# Reading the interface between a minibinder and a flavodoxin-like domain

The target is a flavodoxin-like domain-containing protein, and the binder is a helical minibinder of 87 residues. Every structure and binding outcome here is a computed prediction, with nothing measured in the laboratory.

Target sequence: MKVKFIVHSWHHNNTLKVAKEMGTVVESSISSIKEIKVDELSNYELIGFGAGIDSGKHYKELLEFAKTLPVVENKKCFIFSTAGVYTYKKMIRDHKALNQILTEKGYQNIGDFSCLGFNTNVFLKYIGGINKTRPNQEDYNNAKDFIKSLVNA

Starting design: SDPDDGLNPEEREARIESLTRQALAVARQFVDVDPEEEEDDAAQEVRLMVAQMKEAAGNNKKLWIKALKFYVAYLRKILAEKRRAAQ

Folding the sequences together gives this model.
């Protein structure tokens, strides 16, 4: 199963680093939202969409990119993120906006992943950021397990 | 200048506790206006963020207080947005 990772990373490349690690264990290609040519997507059986979380949803650049996607017929996707705090319920809530856009475009979300990332946004910069050592190797191992589970399902 | 910069150590500890309580109180109100929010989840997210800010600030209580003040303001902004969406 060929995987396309579409990533928007900003400050510390947290989400790009996660995508690169996932890409080491599956047949894949990684593009940013600025690099991707949408007609390429038909070449991939599974599309991953990833960015950092800002104010309870993915950075708006990824959301706006997703709104430009052509309608597809039940194409499989997954959603991933890096965030300042993690609980399963928070991840699902953080992913809701993107999931709604992709569902309206005909994508079928088959999995969600998130881990902590180094965050210096907004008020966190005054204390030098949180999660300075994240993502770490355990996060990367969890991300690899996640993508392998989707591909082998 | 920031009036919290003049606090003594006991006042700093009380200020941190007060700001943490404010953050929790604001987040608990999310459940009143957003049907997808649950009180335990909102409170857990605040406690996790406060713990991570404590770890990042270390012994620098002035910076910790500054971050908490902005965090409370951030949560109030989110609450205001949720209230508008509910109307």

The binder's second helix lies across the target, with L48, M49, Q52, M53, A56 and A57 covering a hydrophobic surface formed by target V85, F123, L124, I127 and I130. Its third helix meets target F123, Y126 and I127. Binder E36, E37 and E38 in a loop, along with D41 and E45 in the second helix, face the target's basic helix, which carries K89, K90, R93 and K96.

Each trial mutates the working design, the best binder so far, and is compared with it.

## The basic helix and the aromatic edge

Problem: Binder E45 rests against target K90 and forms a salt bridge with target R93. Is E45L predicted to enhance binding?

Solution: No, predicted binding is essentially unaltered, and E45 stays. Leucine keeps the contact with target K90 but cannot form the salt bridge, which suggests that this charge pair adds little by itself.

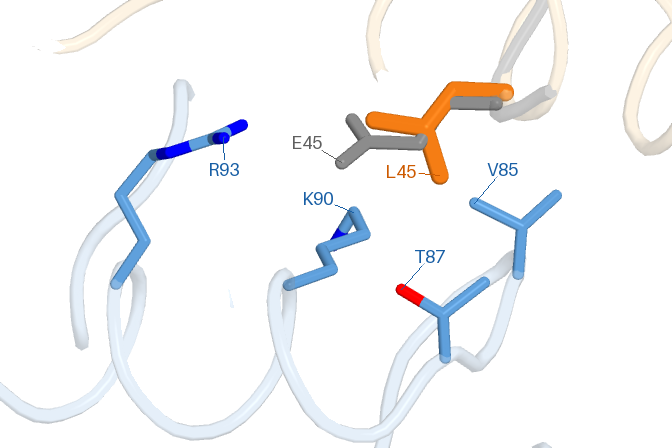
E45L beside target V85, T87, K90 and R93, with the old side chain gray, the new one orange and target residues blue. In every panel, a dashed line is a polar contact in that particular model; the text counts only contacts that most of the models share.

Problem: Binder L63 grazes target Y126 and I127, while binder F70 lies against target F123 and Y126. True or false: L63K/F70G and the working design are predicted to bind about equally?

Solution: False; the variant is predicted to bind better and becomes the working design. K63 now leans on target Y126, and G70 hardly reaches target F123. Lysine's long chain may suit the aromatic ring, or removing phenylalanine may ease crowding, but neither mutation can be credited alone.

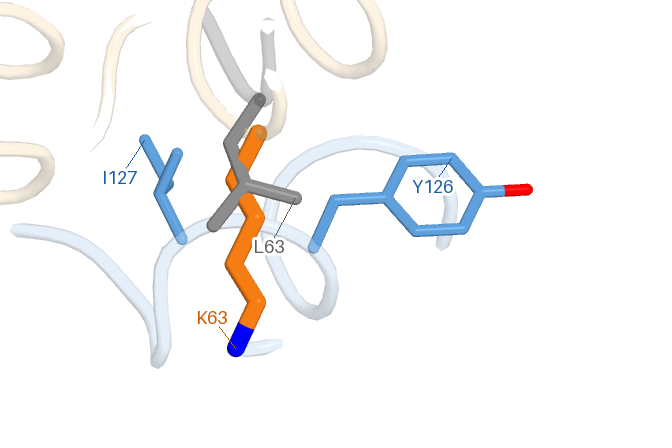
L63K beside target Y126 and I127.

Problem: Binder Y71 sits against target F123. Is Y71W expected to increase affinity?

Solution: No real change is expected, so Y71 stays. Tryptophan still meets target F123, while elsewhere binder Q44 touches target T87 and binder Y74 gains hydrogen bonding to target S55. Either aromatic side chain seems sufficient here.

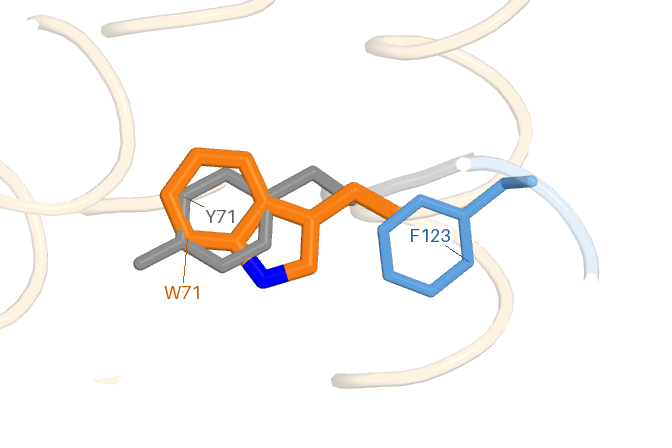
Y71W beside target F123.

Problem: Binder E38 pairs with target K89, and binder E45 meets target K90 and R93. Following E38R/E45Q, how does predicted binding compare with the working design's?

Solution: It is predicted to be worse, and both mutations are dropped. R38 finds no lasting contact, and Q45 touches target K90 without the salt bridge to target R93. Making this face more positive probably suits the basic helix poorly, though each mutation's share is unknown.

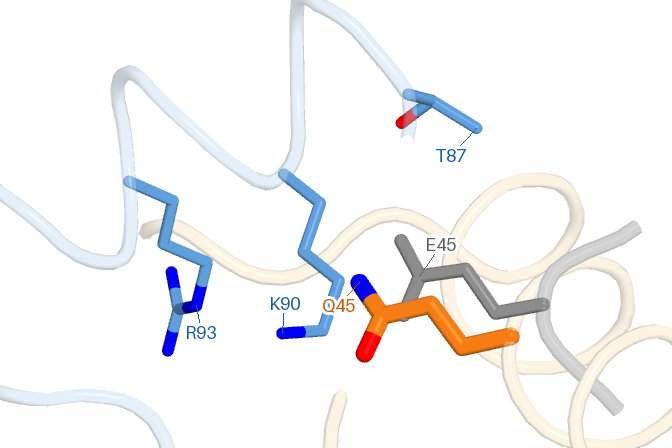
E45Q beside target T87, K90 and R93.

## The second helix and the loop before it

Problem: Binder Q52 touches target I130 and hydrogen-bonds to the backbone of target G84. Does Q52A enhance modelled binding?

Solution: Yes, modelled binding improves, and Q52A is carried forward. Alanine gives up the hydrogen bond but still meets target I130, and binder Q44 comes against target T87. A small nonpolar side chain may let the helix settle more comfortably on this surface.

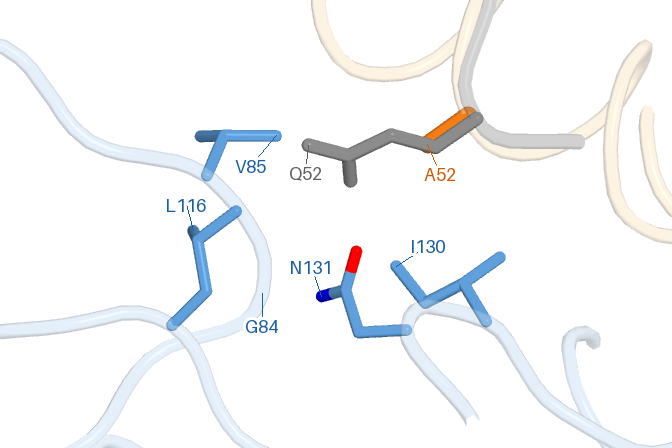
Q52A beside target G84, V85, L116, I130 and N131.

Problem: Binder E37 lies along target R93 and forms a salt bridge with it. True or false: E37L leaves predicted binding about the same?

Solution: False; predicted binding is better, and L37 joins the working design. Leucine rests on target R93, plausibly against the nonpolar stretch of its side chain. Binder Y74 gains a hydrogen bond to target S55. The improvement comes even though target K89 loses its salt bridge with binder E38 and its packing with binder D41, and binder Q44 leaves target T87.

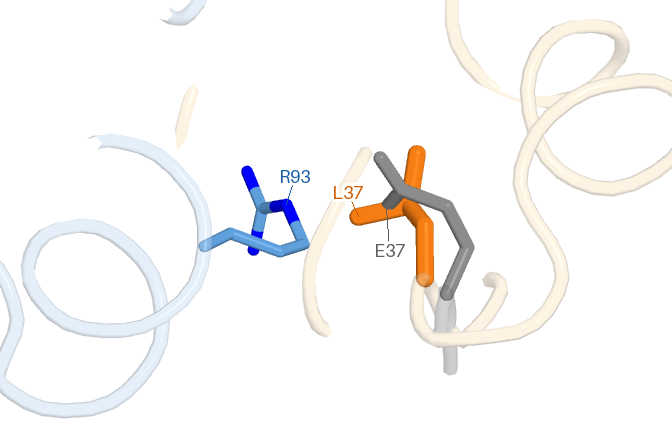
E37L beside target R93.

## The hydrophobic surface

Problem: Binder M49 contacts target V85 and I130. Is M49W expected to increase affinity?

Solution: No; a large decrease is expected, and M49 stays. The variant cannot be placed reliably on the target, so its contacts are unknown. A broad, rigid ring probably fails to fit where flexible methionine does.

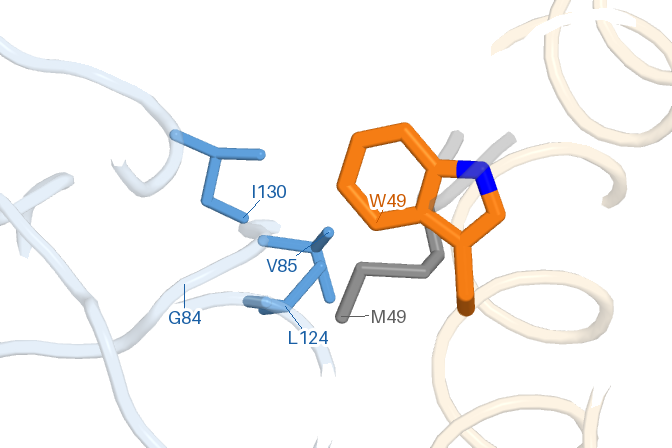
M49W beside target G84, V85, L124 and I130.

Problem: Binder A67 sits against target I127. Following A67K, how does predicted binding compare?

Solution: It is predicted to be far worse, so A67 is kept. No dependable arrangement of the complex emerges. The likely difficulty is forcing a long, charged side chain into a close hydrophobic contact.

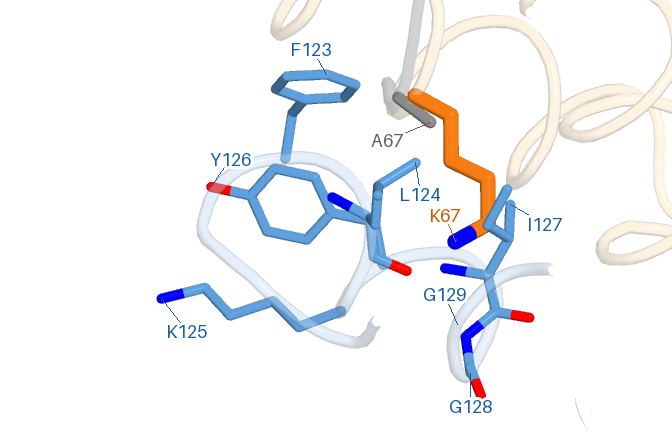
A67K laid onto the earlier design's pose, near target F123, L124, Y126 and I127.

Problem: Binder E45 meets target K90 and R93, while binder A56 touches target I127 and I130. Is E45W/A56L predicted to enhance binding?

Solution: No, predicted binding falls sharply, and the pair is discarded. The binder's position on the target becomes uncertain. Position 45 has already accepted leucine, so crowding at 56 is plausible, but the larger tryptophan could also be responsible.

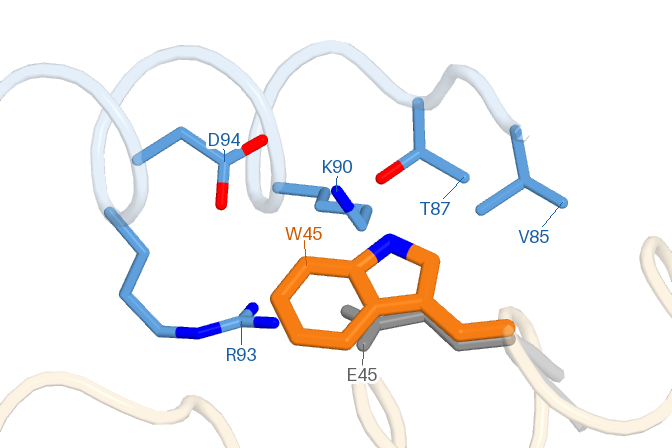
E45W laid onto the earlier design's pose, near target V85, T87, K90, R93 and D94.

## The polar periphery

Problem: Binder E81, late in the third helix, has no persistent contact with the target. True or false: the E81K variant and the working design are predicted to bind about equally?

Solution: True, the predictions are about equal, and E81 remains. Lysine finds no partner either, so the charge reversal is probably too distant to matter.

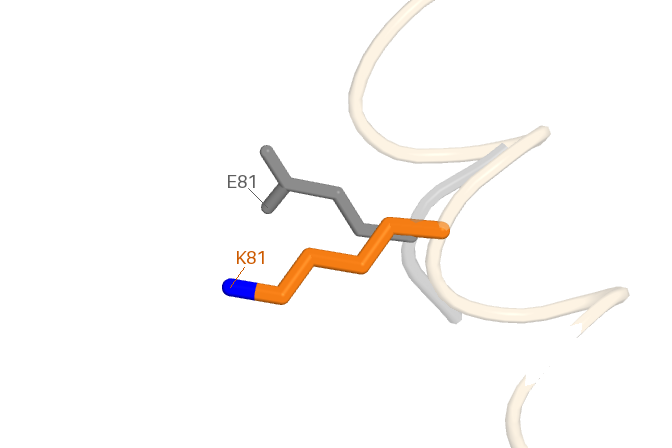
E81K, with no target residue close enough to be drawn.

Problem: Binder E45 touches target K90 and pairs with target R93, and binder K63 leans on target Y126. Is E45D/K63Q expected to increase affinity?

Solution: No appreciable change is expected, and neither mutation is adopted. D45 preserves the glutamate's contacts, including the salt bridge, while Q63 trades packing for a hydrogen bond to the backbone of target Y126. Both may be fair substitutes, although opposing effects could also cancel.

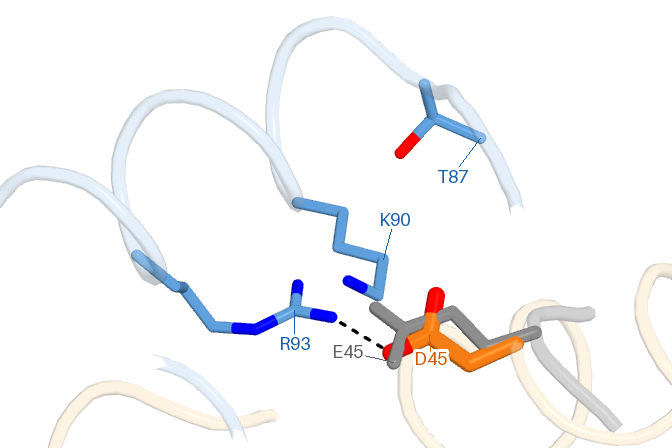
E45D beside target T87, K90 and R93.

## Along the second and third helices

Problem: Return to binder M49, which lies against target V85 and I130. Following M49V, how does modelled binding compare?

Solution: Modelled binding is worse, and methionine stays. Valine keeps the contact with target V85 but loses target I130. Taken with M49W, this suggests that the position needs reach without excessive bulk.

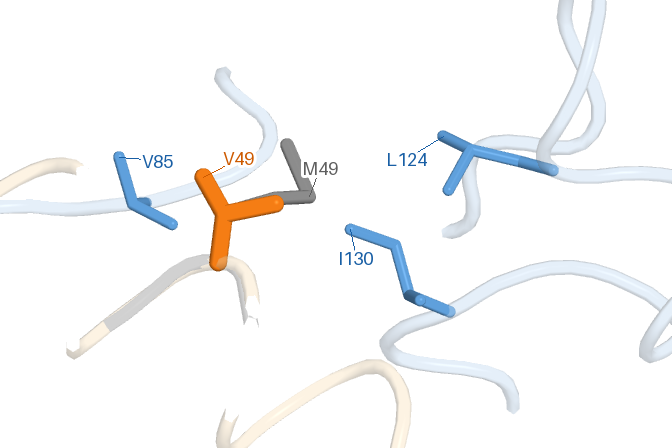
M49V beside target V85, L124 and I130.

Problem: Binder A52 touches target I130, and binder M53 nestles among target F123, L124 and I127. Does A52Q/M53L enhance predicted binding?

Solution: No, predicted binding drops greatly, and the working design stands. The variant has no trustworthy placement. Restoring Q52 undoes an earlier gain, yet designs with that glutamine do sit on the target. Branched leucine may therefore fit poorly at 53, though it is not tested alone.

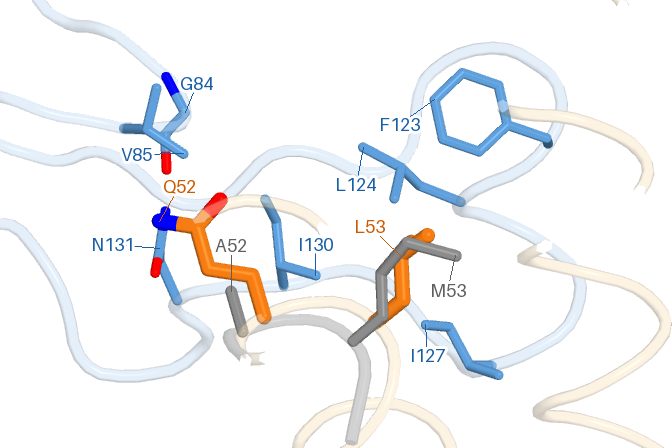
A52Q/M53L laid onto the earlier design's pose, near target V85, F123, L124, I127 and I130.

Problem: Binder W64 only brushes target I127, as binder I78 does target S55. True or false: W64L/I78L leaves predicted binding about the same?

Solution: False; the variant is predicted to bind better and becomes the working design. Each leucine makes the same faint contact as its predecessor. The contacts do not explain the gain, and either mutation or both could supply it.

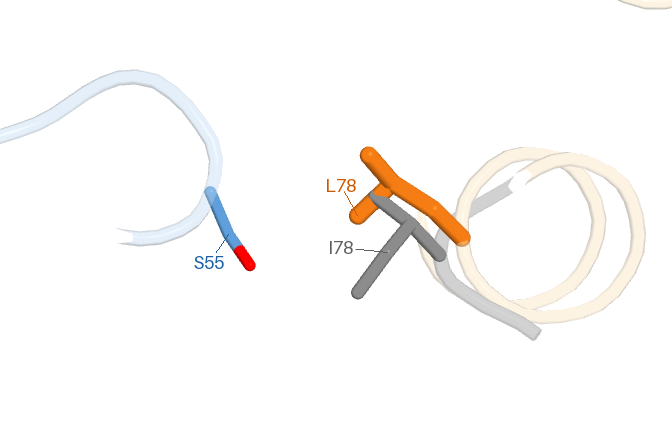
I78L beside target S55.

Problem: Binder A52 rests on target I130. Is A52K expected to increase affinity?

Solution: No; a large decrease is expected, so alanine stays. The prediction no longer settles on a bound arrangement. Alanine outranks both glutamine and lysine here, suggesting that a long polar side chain is a burden and a positively charged one especially so.

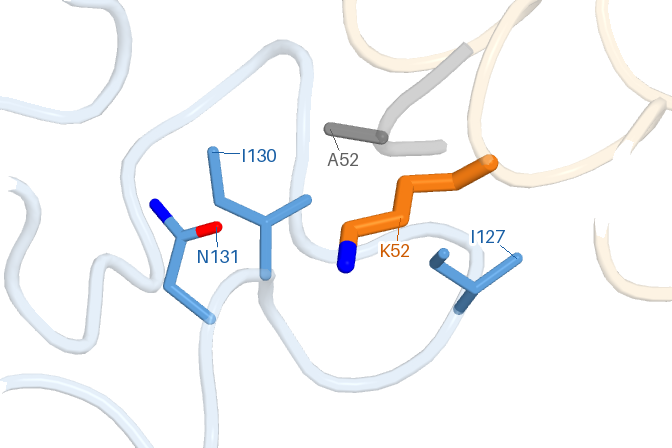
A52K beside target I127, I130 and N131.

Problem: Binder A52 meets target I130, while binder Y74 lies against target F123 and hydrogen-bonds to target S55. Following A52I/Y74E, how does predicted binding compare?

Solution: It is predicted to be far worse, and neither mutation is kept. The complex is too uncertain to show new contacts. Isoleucine may crowd position 52, and glutamate may put an unwelcome charge where a ring met target F123, but this trial cannot separate the effects.

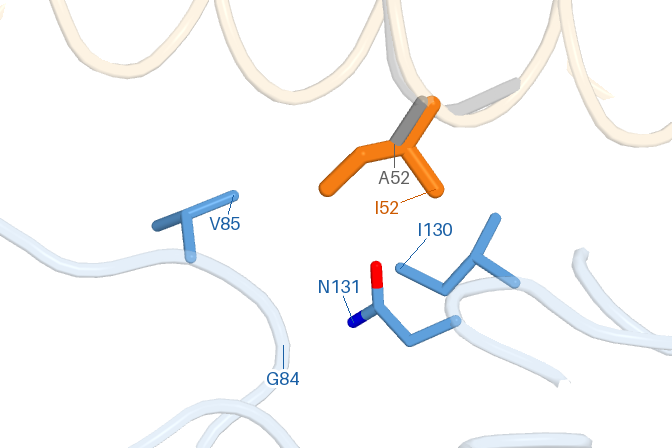
A52I laid onto the earlier design's pose, near target G84, V85, I130 and N131.

## The rim and the first helix

Problem: In the working design, binder Q44 touches target T87. Is Q44E predicted to enhance binding?

Solution: No, predicted binding is about the same, and Q44 stays. Glutamate keeps that contact, while binder E36 stops packing against target R93. The added charge forms no salt bridge, which may be why it brings no benefit.

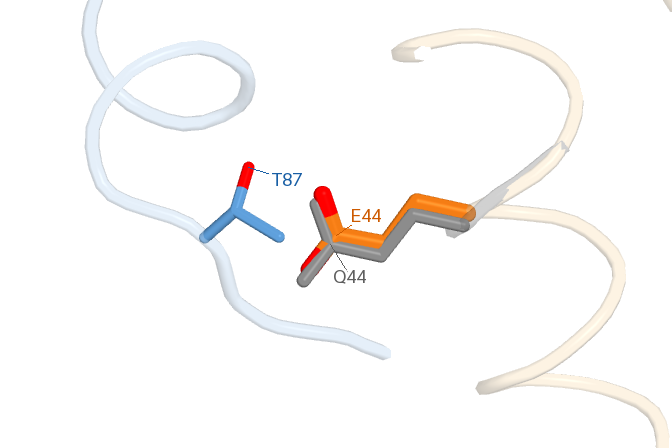
Q44E beside target T87.

Problem: Binder R12, in the first helix, makes no regular contact with the target. True or false: the R12Q variant and the working design are predicted to bind about equally?

Solution: True, predicted binding is comparable, and R12 remains. Glutamine also has no steady partner on the target, as is plausible for a position outside the interface.

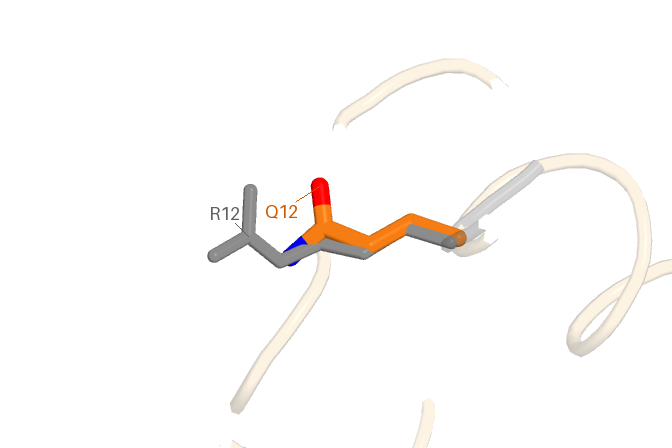
R12Q, with no target residue near enough to appear.

## The whole interface

The best design overall carries E37L/Q52A/L63K/W64L/F70G/I78L. It is predicted to bind far better than the starting design, and its interface is modelled with confidence.

Final design: SDPDDGLNPEEREARIESLTRQALAVARQFVDVDPELEEDDAAQEVRLMVAAMKEAAGNNKKKLIKALKGYVAYLRKLLAEKRRAAQ

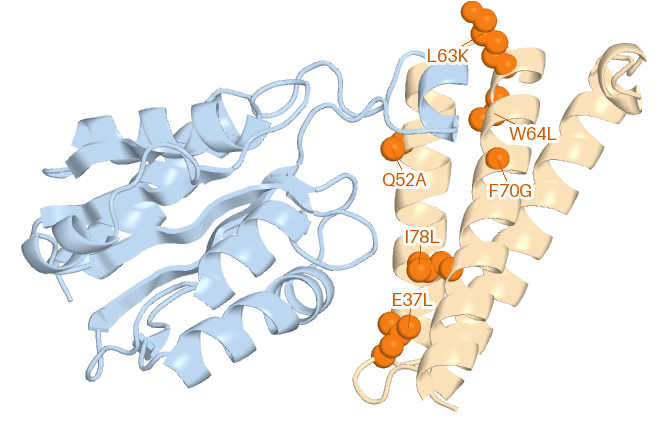
The final complex, with the target pale blue, the binder pale orange and side chains that differ from the start shown as orange spheres.

What does this target want from a binder? The predictions favor a close hydrophobic fit over target V85, F123, L124, I127 and I130. Binder L48 and the long, flexible M49 and M53 provide reach, while alanines at 52, 56, 57 and 67 allow a close approach. The evidence is most direct for methionine at 49 and alanine at 52 and 67, which are each tested singly.

Along the third helix, the favored design sets aromatic Y71 and Y74 against target F123, with tryptophan also tolerated at 71, and K63 and K66 against target Y126. Binder K63 with G70, and L64 with L78, are supported only as pairs. Opposite the basic helix, it keeps acidic E36, D41 and E45, but not every salt bridge is needed: leucine is preferred at 37 and tolerated at 45.

The predictions argue against a bulky ring or a short branched side chain at binder position 49, lysine at 52 or 67, and shifting the acidic face toward positive charge as E38R/E45Q does. Paired mutations also counsel caution about enlarging A52 or A56, replacing M53, or putting an acid in place of Y74.